# A nanobody against a Fusobacterium DUF4878 protein

The target is a DUF4878 domain-containing protein from Fusobacterium, possibly a single domain of it: MKKIFILMILGIFLTSCSNIGKREEITLKEKESLIVLIEDIKNNLQKGETELLEKTLIPSIRNNFAKDEIQNINFSKVNIFNSKPKFLGERATNIVGFNVQSSTIYYEVEYQLKNEEWKIVKFKERRR

The starting binder is a nanobody: QVQLVESGGGSVQAGGSLRLSCAASGSVSSIYVVGWFRQAPGKEREGVAALKITKGKTYYADSVKGRFTVSLDNAKNTVYLQMNSLKPEDTALYYCAARRPSSRLNFSFFAFDYWGQGTQVTVSA

Predicted structure:
């Protein structure tokens, strides 16, 4: 009985340890911090400042390519709009639209809360 | 306007090497980027490597950096993917893709205009 009980407790701890970095719920403050980050990125882009967006992108082939392309875009004439984020634990998604004149491109954006900071994991043009 | 044909796939043991080729024909002077992508069964297609034609800048997925090299032979309108130190997890259908100059608002890595049919790479343990 004691050995089985210890094994079950240890199994619970091992399962809990594997899930420590992935909370099923986050605080209201943490949710609000993503909303603030998104607004700060939009405001900086509209001032021609891309550094906050670039720092928010997690390194990857997709995001590294985007960083290089973003640096060549003048966002001051771009209307940027976004949907309210949907949260699933430490992850979130929204839609971000970029419009200039008659051209609009929409991106589905995925976010991850890492070390108390939100990062952009990836984004994908919505074509369907 | 642009056709892409991959070749060079096959079966190899772990630690081996393969060189994939992507032969381009048609309006090839309009191509800005050539990329290599792969898709394993049950997984999403992922970017492997890319080459910006004009300046020669290259991009690699972290999982292949240092093992794979993308290069261009302008005389043959062919882009190569040299794959060294192959691992079983490199097993996939490999596609090449070509991209015209993008609009200022389209900075997505996956926004490619032309796609090949793919070539299978199988790496056994």
């Amino acid at each position: 009985m004691k050995k089985i009980f210890i094994l079950m407790i240890l199994g619970i701890f091992l399962t809990s340890c594997s899930n420590i970095g992935k909370r099923e719920e986050i605080t209201l403050k943490e949710k609000e911090s993503l909303i603030v980050l998104i607004e700060d990125i939009k405001n900086n882009l509209q001032k021609g400042e891309t550094e906050l967006l670039e720092k928010t992108l997690i390194p990857s082939i997709r995001n590294n390519f985007a960083k290089d392309e973003i640096q060549n875009i003048n966002f001051s004439k771009v209307n940027i709009f976004n949907s309210k984020p949907k949260f699933l634990g430490e992850r979130a998604t929204n839609i971000v639209g970029f419009n200039v004149q008659s051209s609009t491109i929409y991106y589905e954006v995925e976010y991850q809360l890492k070390n108390e900071e939100w990062k952009i994991v990836k984004f994908k043009e919505r074509r369907r | 306007q642009v056709q892409l044909v991959e070749s060079g796939g096959g079966s190899v043991q772990a630690g081996g090497s393969l060189r994939l080729s992507c032969a381009a024909s048609g309006s090839v002077s309009s191509i800005y980027v050539v990329g290599w992508f792969r898709q394993a069964p049950g997984k999403e297609r992922e970017g492997v490597a890319a080459l910006k034609i004009t300046k020669g800048k290259t991009y690699y997925a972290d999982s292949v950096k240092g093992r794979f090299t993308v290069s261009l032979d302008n005389a043959k309108n062919t882009v190569y993917l040299q794959m060294n130190s192959l691992k079983p997890e490199d097993t996939a259908l490999y596609y090449c893709a070509a991209r015209r100059p993008s609009s200022r608002l389209n900075f997505s890595f996956f926004a490619f205009d032309y796609w090949g049919q793919g070539t299978q790479v199988t790496v056994s343990a």

The site has a helical part, carrying target Ile61, Arg62, Phe65, Asp68 and Glu69, and a sheet part, carrying Phe98, Tyr107, Phe123 and Glu125. The binder's CDR1 and CDR2 loops meet the helical part, while CDR3 spans both. Numbering runs sequentially along each chain and follows no antibody scheme. Every structure and every effect on binding described here is computed rather than measured.

## CDR3 at the sheet

The first candidate, V33Y/L105W/F107Q/S108N, comes out far behind in the prediction. It yields no reliable pose, so only the old contacts can guide us. Binder Phe107 sits among target Ile70, Ile73, Phe98, Tyr107 and Phe123, and binder Leu105 also reaches Phe98. A polar glutamine probably suits that greasy pocket poorly, though the substitutions cannot be judged separately.

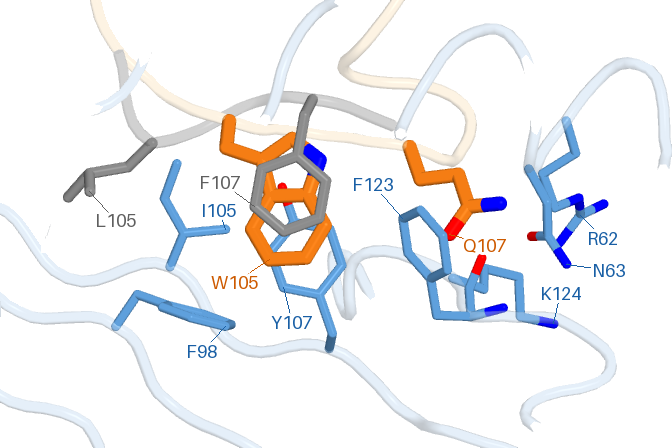
L105W and F107Q laid onto the earlier pose near target Phe98, Tyr107 and Phe123, with old side chains gray, new ones orange and target residues blue. Here and below, any dashes link polar atoms that lie close in one sampled model; a bond that most other predictions lack is treated as absent in the text.

A111D is predicted to be helpful and gives the new working design. The alanine only grazes target Glu125. The aspartate brings a like charge close to that glutamate, which also loses its hydrogen bond from binder Asn106. These contacts do not explain the gain.

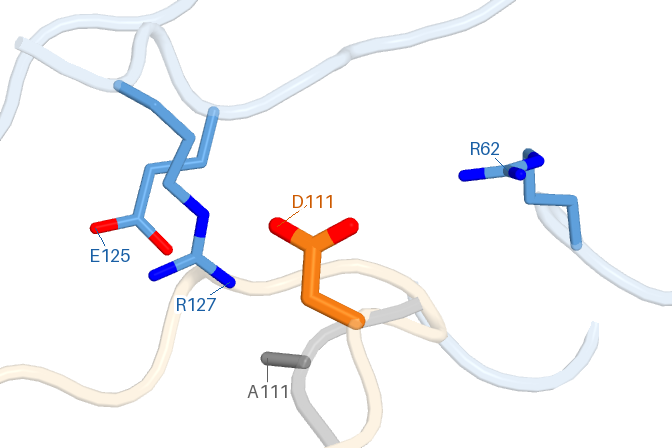
A111D beside target Arg62, Glu125 and Arg127.

## The helical face and the neighboring pocket

Y32H/Y59W/R99E/R104S is predicted to be very harmful, and the binder cannot be placed with confidence. In the working design, Tyr32 hydrogen-bonds to target Glu69, while binder Tyr59 lies against target Ile61, Asn64 and Phe65 and hydrogen-bonds to Asp68. Both replaced arginines make only light contact. Disturbing the tyrosines may matter, as may removing positive charge near an acidic helix.

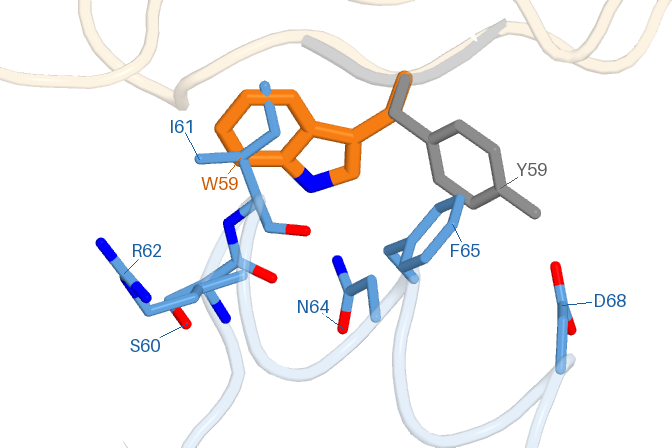
Y59W laid onto the earlier pose, with target Ile61, Asn64, Phe65 and Asp68.

With N106R/F107L the prediction stays about level, and the pair is not kept. Binder residue 106 merely brushes target Tyr107 either way. Leucine retains the backbone hydrogen bond to that tyrosine and the packing against target Phe98, trading Ile73 and Phe75 for Phe123. The pocket apparently does not require an aromatic ring.

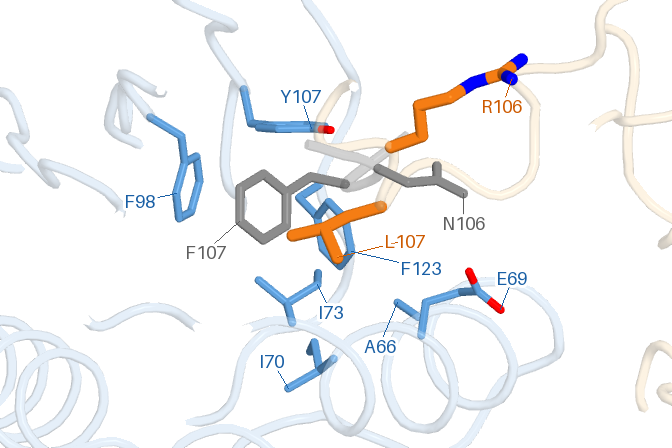
N106R and F107L with target Ile73, Phe98, Tyr107 and Phe123.

F110Y comes out behind in the prediction. Both rings rest against target Arg62, and the tyrosine adds a hydrogen bond to it. The contacts give no reason for the setback, but an extra modelled hydrogen bond evidently need not be a net gain.

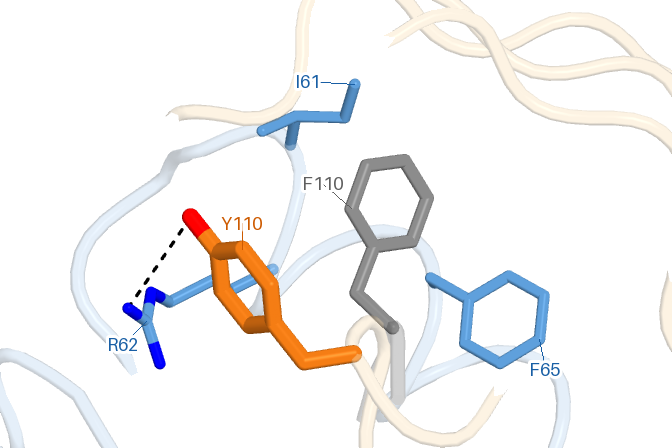
F110Y next to target Ile61, Arg62 and Phe65.

S108W is predicted to be harmful. The serine hardly engages the target, whereas tryptophan reaches target Leu53, Ala66, Ile70, Phe98, Tyr107 and Phe123. Binder Phe107 already uses part of this surface, so a second large ring may crowd the pocket.

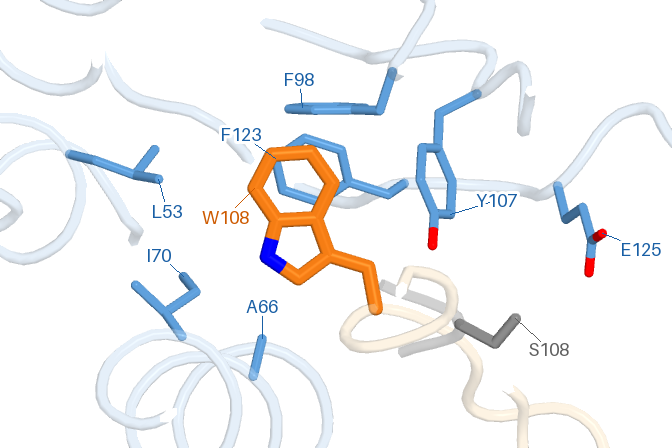
S108W among target Leu53, Ile70, Phe98, Tyr107 and Phe123.

F110P is predicted to be harmless, but brings no gain and is set aside. Contact moves from target Arg62 to Phe65. Binder Asn106 regains its hydrogen bond to target Glu125, while binder Leu105 leaves target Val78 and Phe98, so gains and losses may cancel.

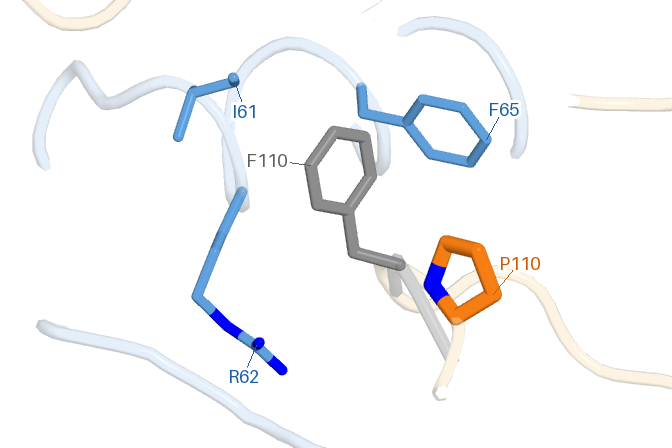
F110P with target Ile61, Arg62 and Phe65.

The prediction puts K52I/F110Y far behind, with no dependable pose. Binder Lys52 ordinarily lies against target Phe65 and forms a salt bridge with Glu69, which isoleucine cannot do. That loss is a plausible cause, although F110Y already carries a cost alone.

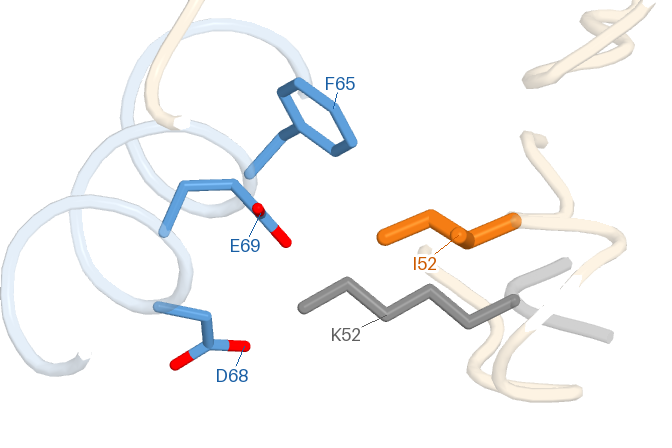
K52I near target Phe65, Asp68 and Glu69.

## The pocket's charged rim

F107L/S108D comes out ahead in the prediction and joins A111D in the working design. Leucine stays in the pocket, against target Ile70, Phe98, Tyr107 and Phe123. Where serine did little, binder Asp108 forms a salt bridge with target Arg62, leans on Lys124 and hydrogen-bonds to the Glu125 backbone. Since F107L brought no gain alongside N106R, the aspartate is the likelier contributor, but neither is tested alone.

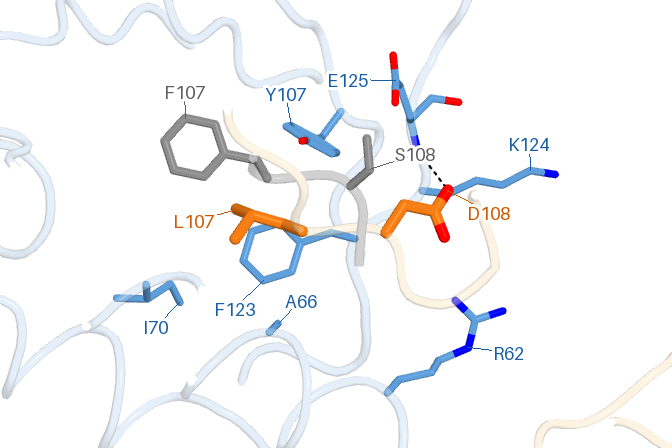
F107L and S108D with target Arg62, Tyr107, Phe123, Lys124 and Glu125.

P101R/L107F/F110Y/D111N is predicted to be harmless but no better, leaving the working design unchanged. Binder residue 101 has no lasting contact in either form, and residue 110 stays on target Arg62. Phenylalanine recovers target Ile73 and Phe75 at the expense of Phe123. Binder Asp111, by now salt-bridged to target Arg127, gives way to an asparagine that hydrogen-bonds to both Arg127 and Glu125. Shedding an attraction and a repulsion together may be an even trade.

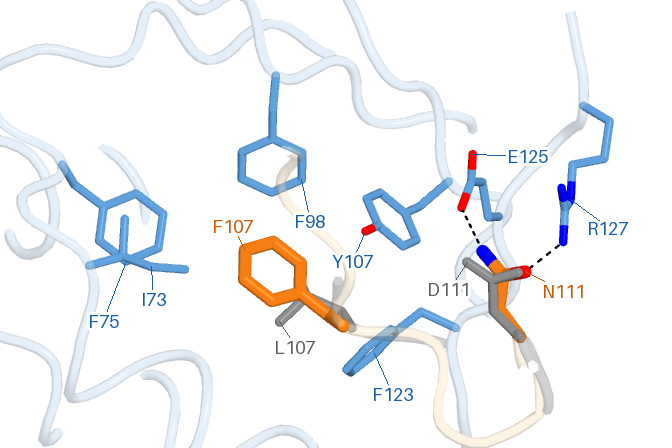
L107F and D111N with target Ile73, Phe75, Phe98, Glu125 and Arg127.

## Around target Ile61, Arg62 and Phe65

Y32W/Y59Q/R104K/D108G falls far behind in the prediction, and no trustworthy pose emerges. It removes the binder's Tyr59 ring from the helix and the Asp108 carboxylate from target Arg62. It also replaces binder Arg104, which now pairs with target Glu125. Any of these could contribute.

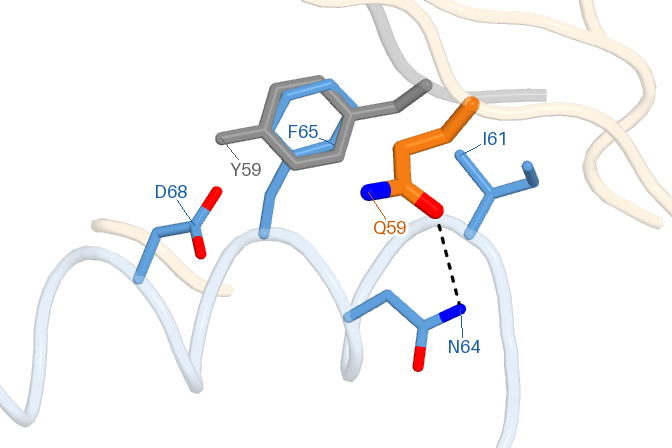
Y59Q beside target Ile61, Asn64, Phe65 and Asp68.

On its own, Y59K is predicted to be very harmful. Lysine still touches target Ile61, Asn64 and Phe65, and replaces the hydrogen bond to Asp68 with a salt bridge. A flexible chain is probably a poor stand-in for a broad, rigid ring here, even with a complementary charge.

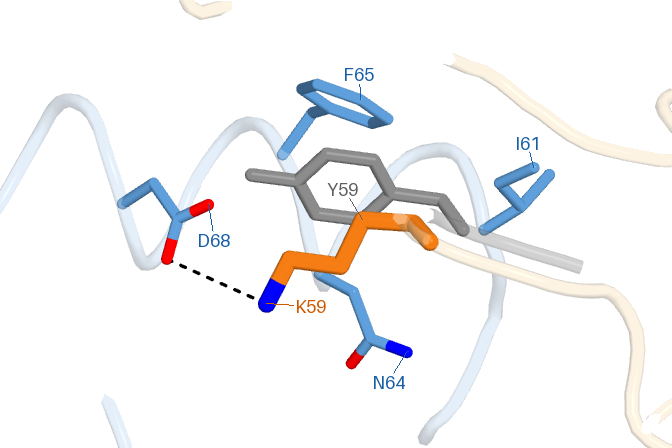
Y59K against target Ile61, Asn64, Phe65 and Asp68.

F110S comes out far behind in the prediction. Serine gives up the packing on target Arg62 and only skims Lys124 and Arg127. The pose shifts, with binder Leu105 leaving target Phe98 and binder Leu107 leaving target Ile70. Given that proline was tolerated earlier, position 110 may need some packing against the helix more than it needs an aromatic group.

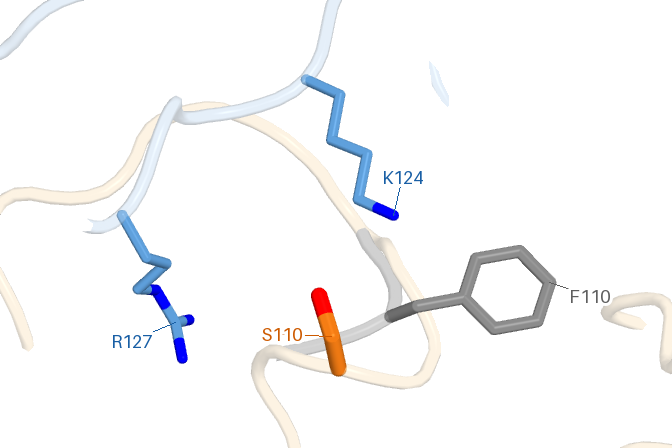
F110S near target Lys124 and Arg127, with the old binder laid onto the new pose.

Y59T is predicted to do serious harm. Threonine reaches only target Ile61, losing Asn64, Phe65 and the hydrogen bond to Asp68. Taken with the lysine result, this suggests that both the reach and the flat shape of tyrosine count.

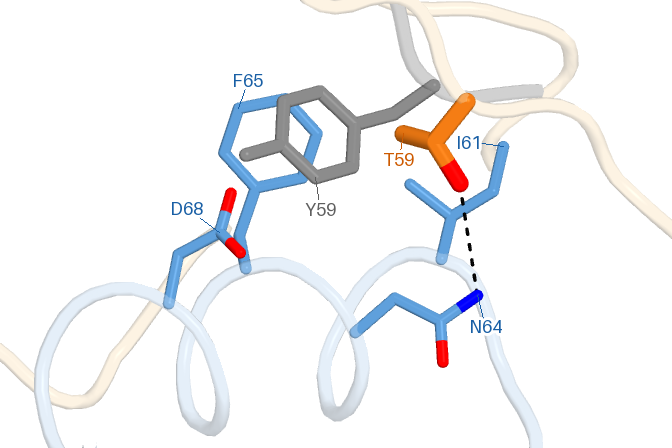
Y59T with target Ile61, Asn64, Phe65 and Asp68.

## Across helix and sheet

V33L/L105P/F109L/F110Y is predicted to be helpful, and the whole set enters the working design. Binder residues 33, 109 and 110 keep their helical partners. Proline loses target Phe98 but retains Ile73 and the backbone hydrogen bond to Tyr107. Nearby, binder Arg104 gains a hydrogen bond to the target's Thr104 backbone, and binder Asn106 one to target Glu125. Proline may steady the loop, but no substitution can take sole credit, and the set includes F110Y, which was unfavorable alone.

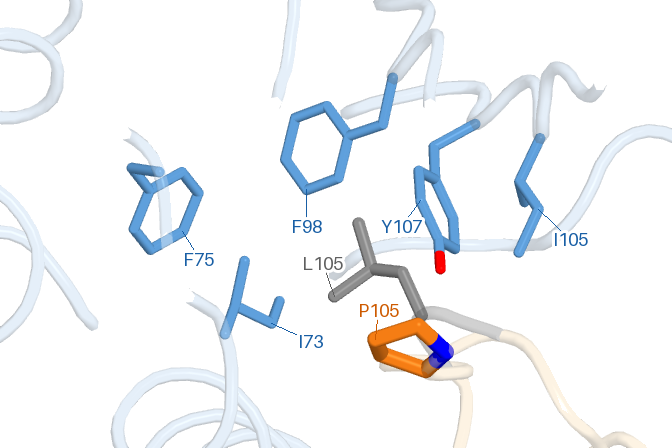
L105P near target Ile73, Phe98, Ile105 and Tyr107.

In the prediction, Y59F/L107F/D108E/Y110L comes out far behind. Binder Phe59 keeps its packing but lacks the hydroxyl for target Asp68, and binder Phe107 loses target Phe98 and the backbone bond to Tyr107. Binder Leu110 and Glu108 still meet target Arg62, but the longer acid loses Phe123, Lys124 and the Glu125 backbone. The newly gained bonds from binder Arg104 and Asn106 also disappear. The cost plausibly comes from these lost hydrogen bonds collectively.

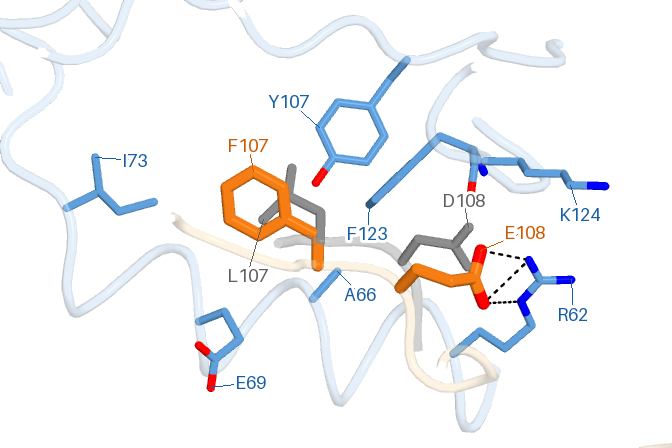
L107F and D108E with target Arg62, Ile73, Tyr107, Phe123 and Lys124.

## The whole interface

The best design carries V33L/L105P/F107L/S108D/F109L/F110Y/A111D, has a confidently modelled interface and comes out far ahead of the start in the prediction: QVQLVESGGGSVQAGGSLRLSCAASGSVSSIYLVGWFRQAPGKEREGVAALKITKGKTYYADSVKGRFTVSLDNAKNTVYLQMNSLKPEDTALYYCAARRPSSRPNLDLYDFDYWGQGTQVTVSA

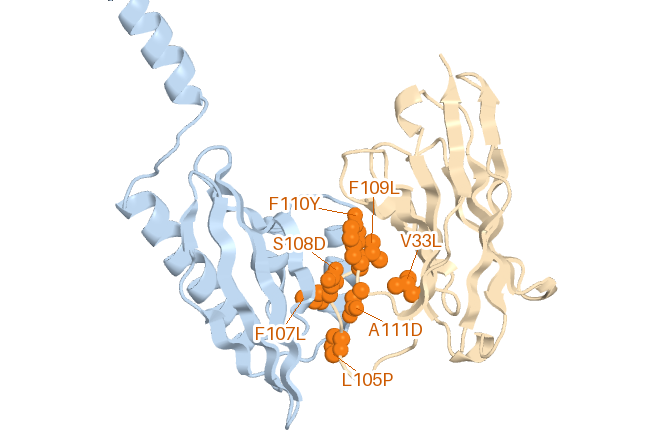
The final complex, with the target pale blue, the binder pale orange and side chains that differ from the start as orange spheres.

On the helical face, the predictions favor tyrosine at binder position 59, with its ring against target Ile61 and Phe65 and a hydrogen bond to Asp68. Binder Lys52 and Lys57 complement target Glu69 and Asp68, though neither is tested alone.

In CDR3, they favor a hydrophobic residue at 107, either leucine or phenylalanine, with its backbone bond to target Tyr107 intact. Beside it, aspartate at binder position 108 reaches both target Arg62 and the Glu125 backbone. The best design also has nonpolar side chains at binder positions 33, 105 and 109, a residue at 110 that packs against the helix, and aspartate at 111 near target Arg127.

The predictions argue against replacing binder Tyr59, placing tryptophan at 108 or shrinking 110 to serine, and less directly against a polar residue at 107 or an uncharged one at 52.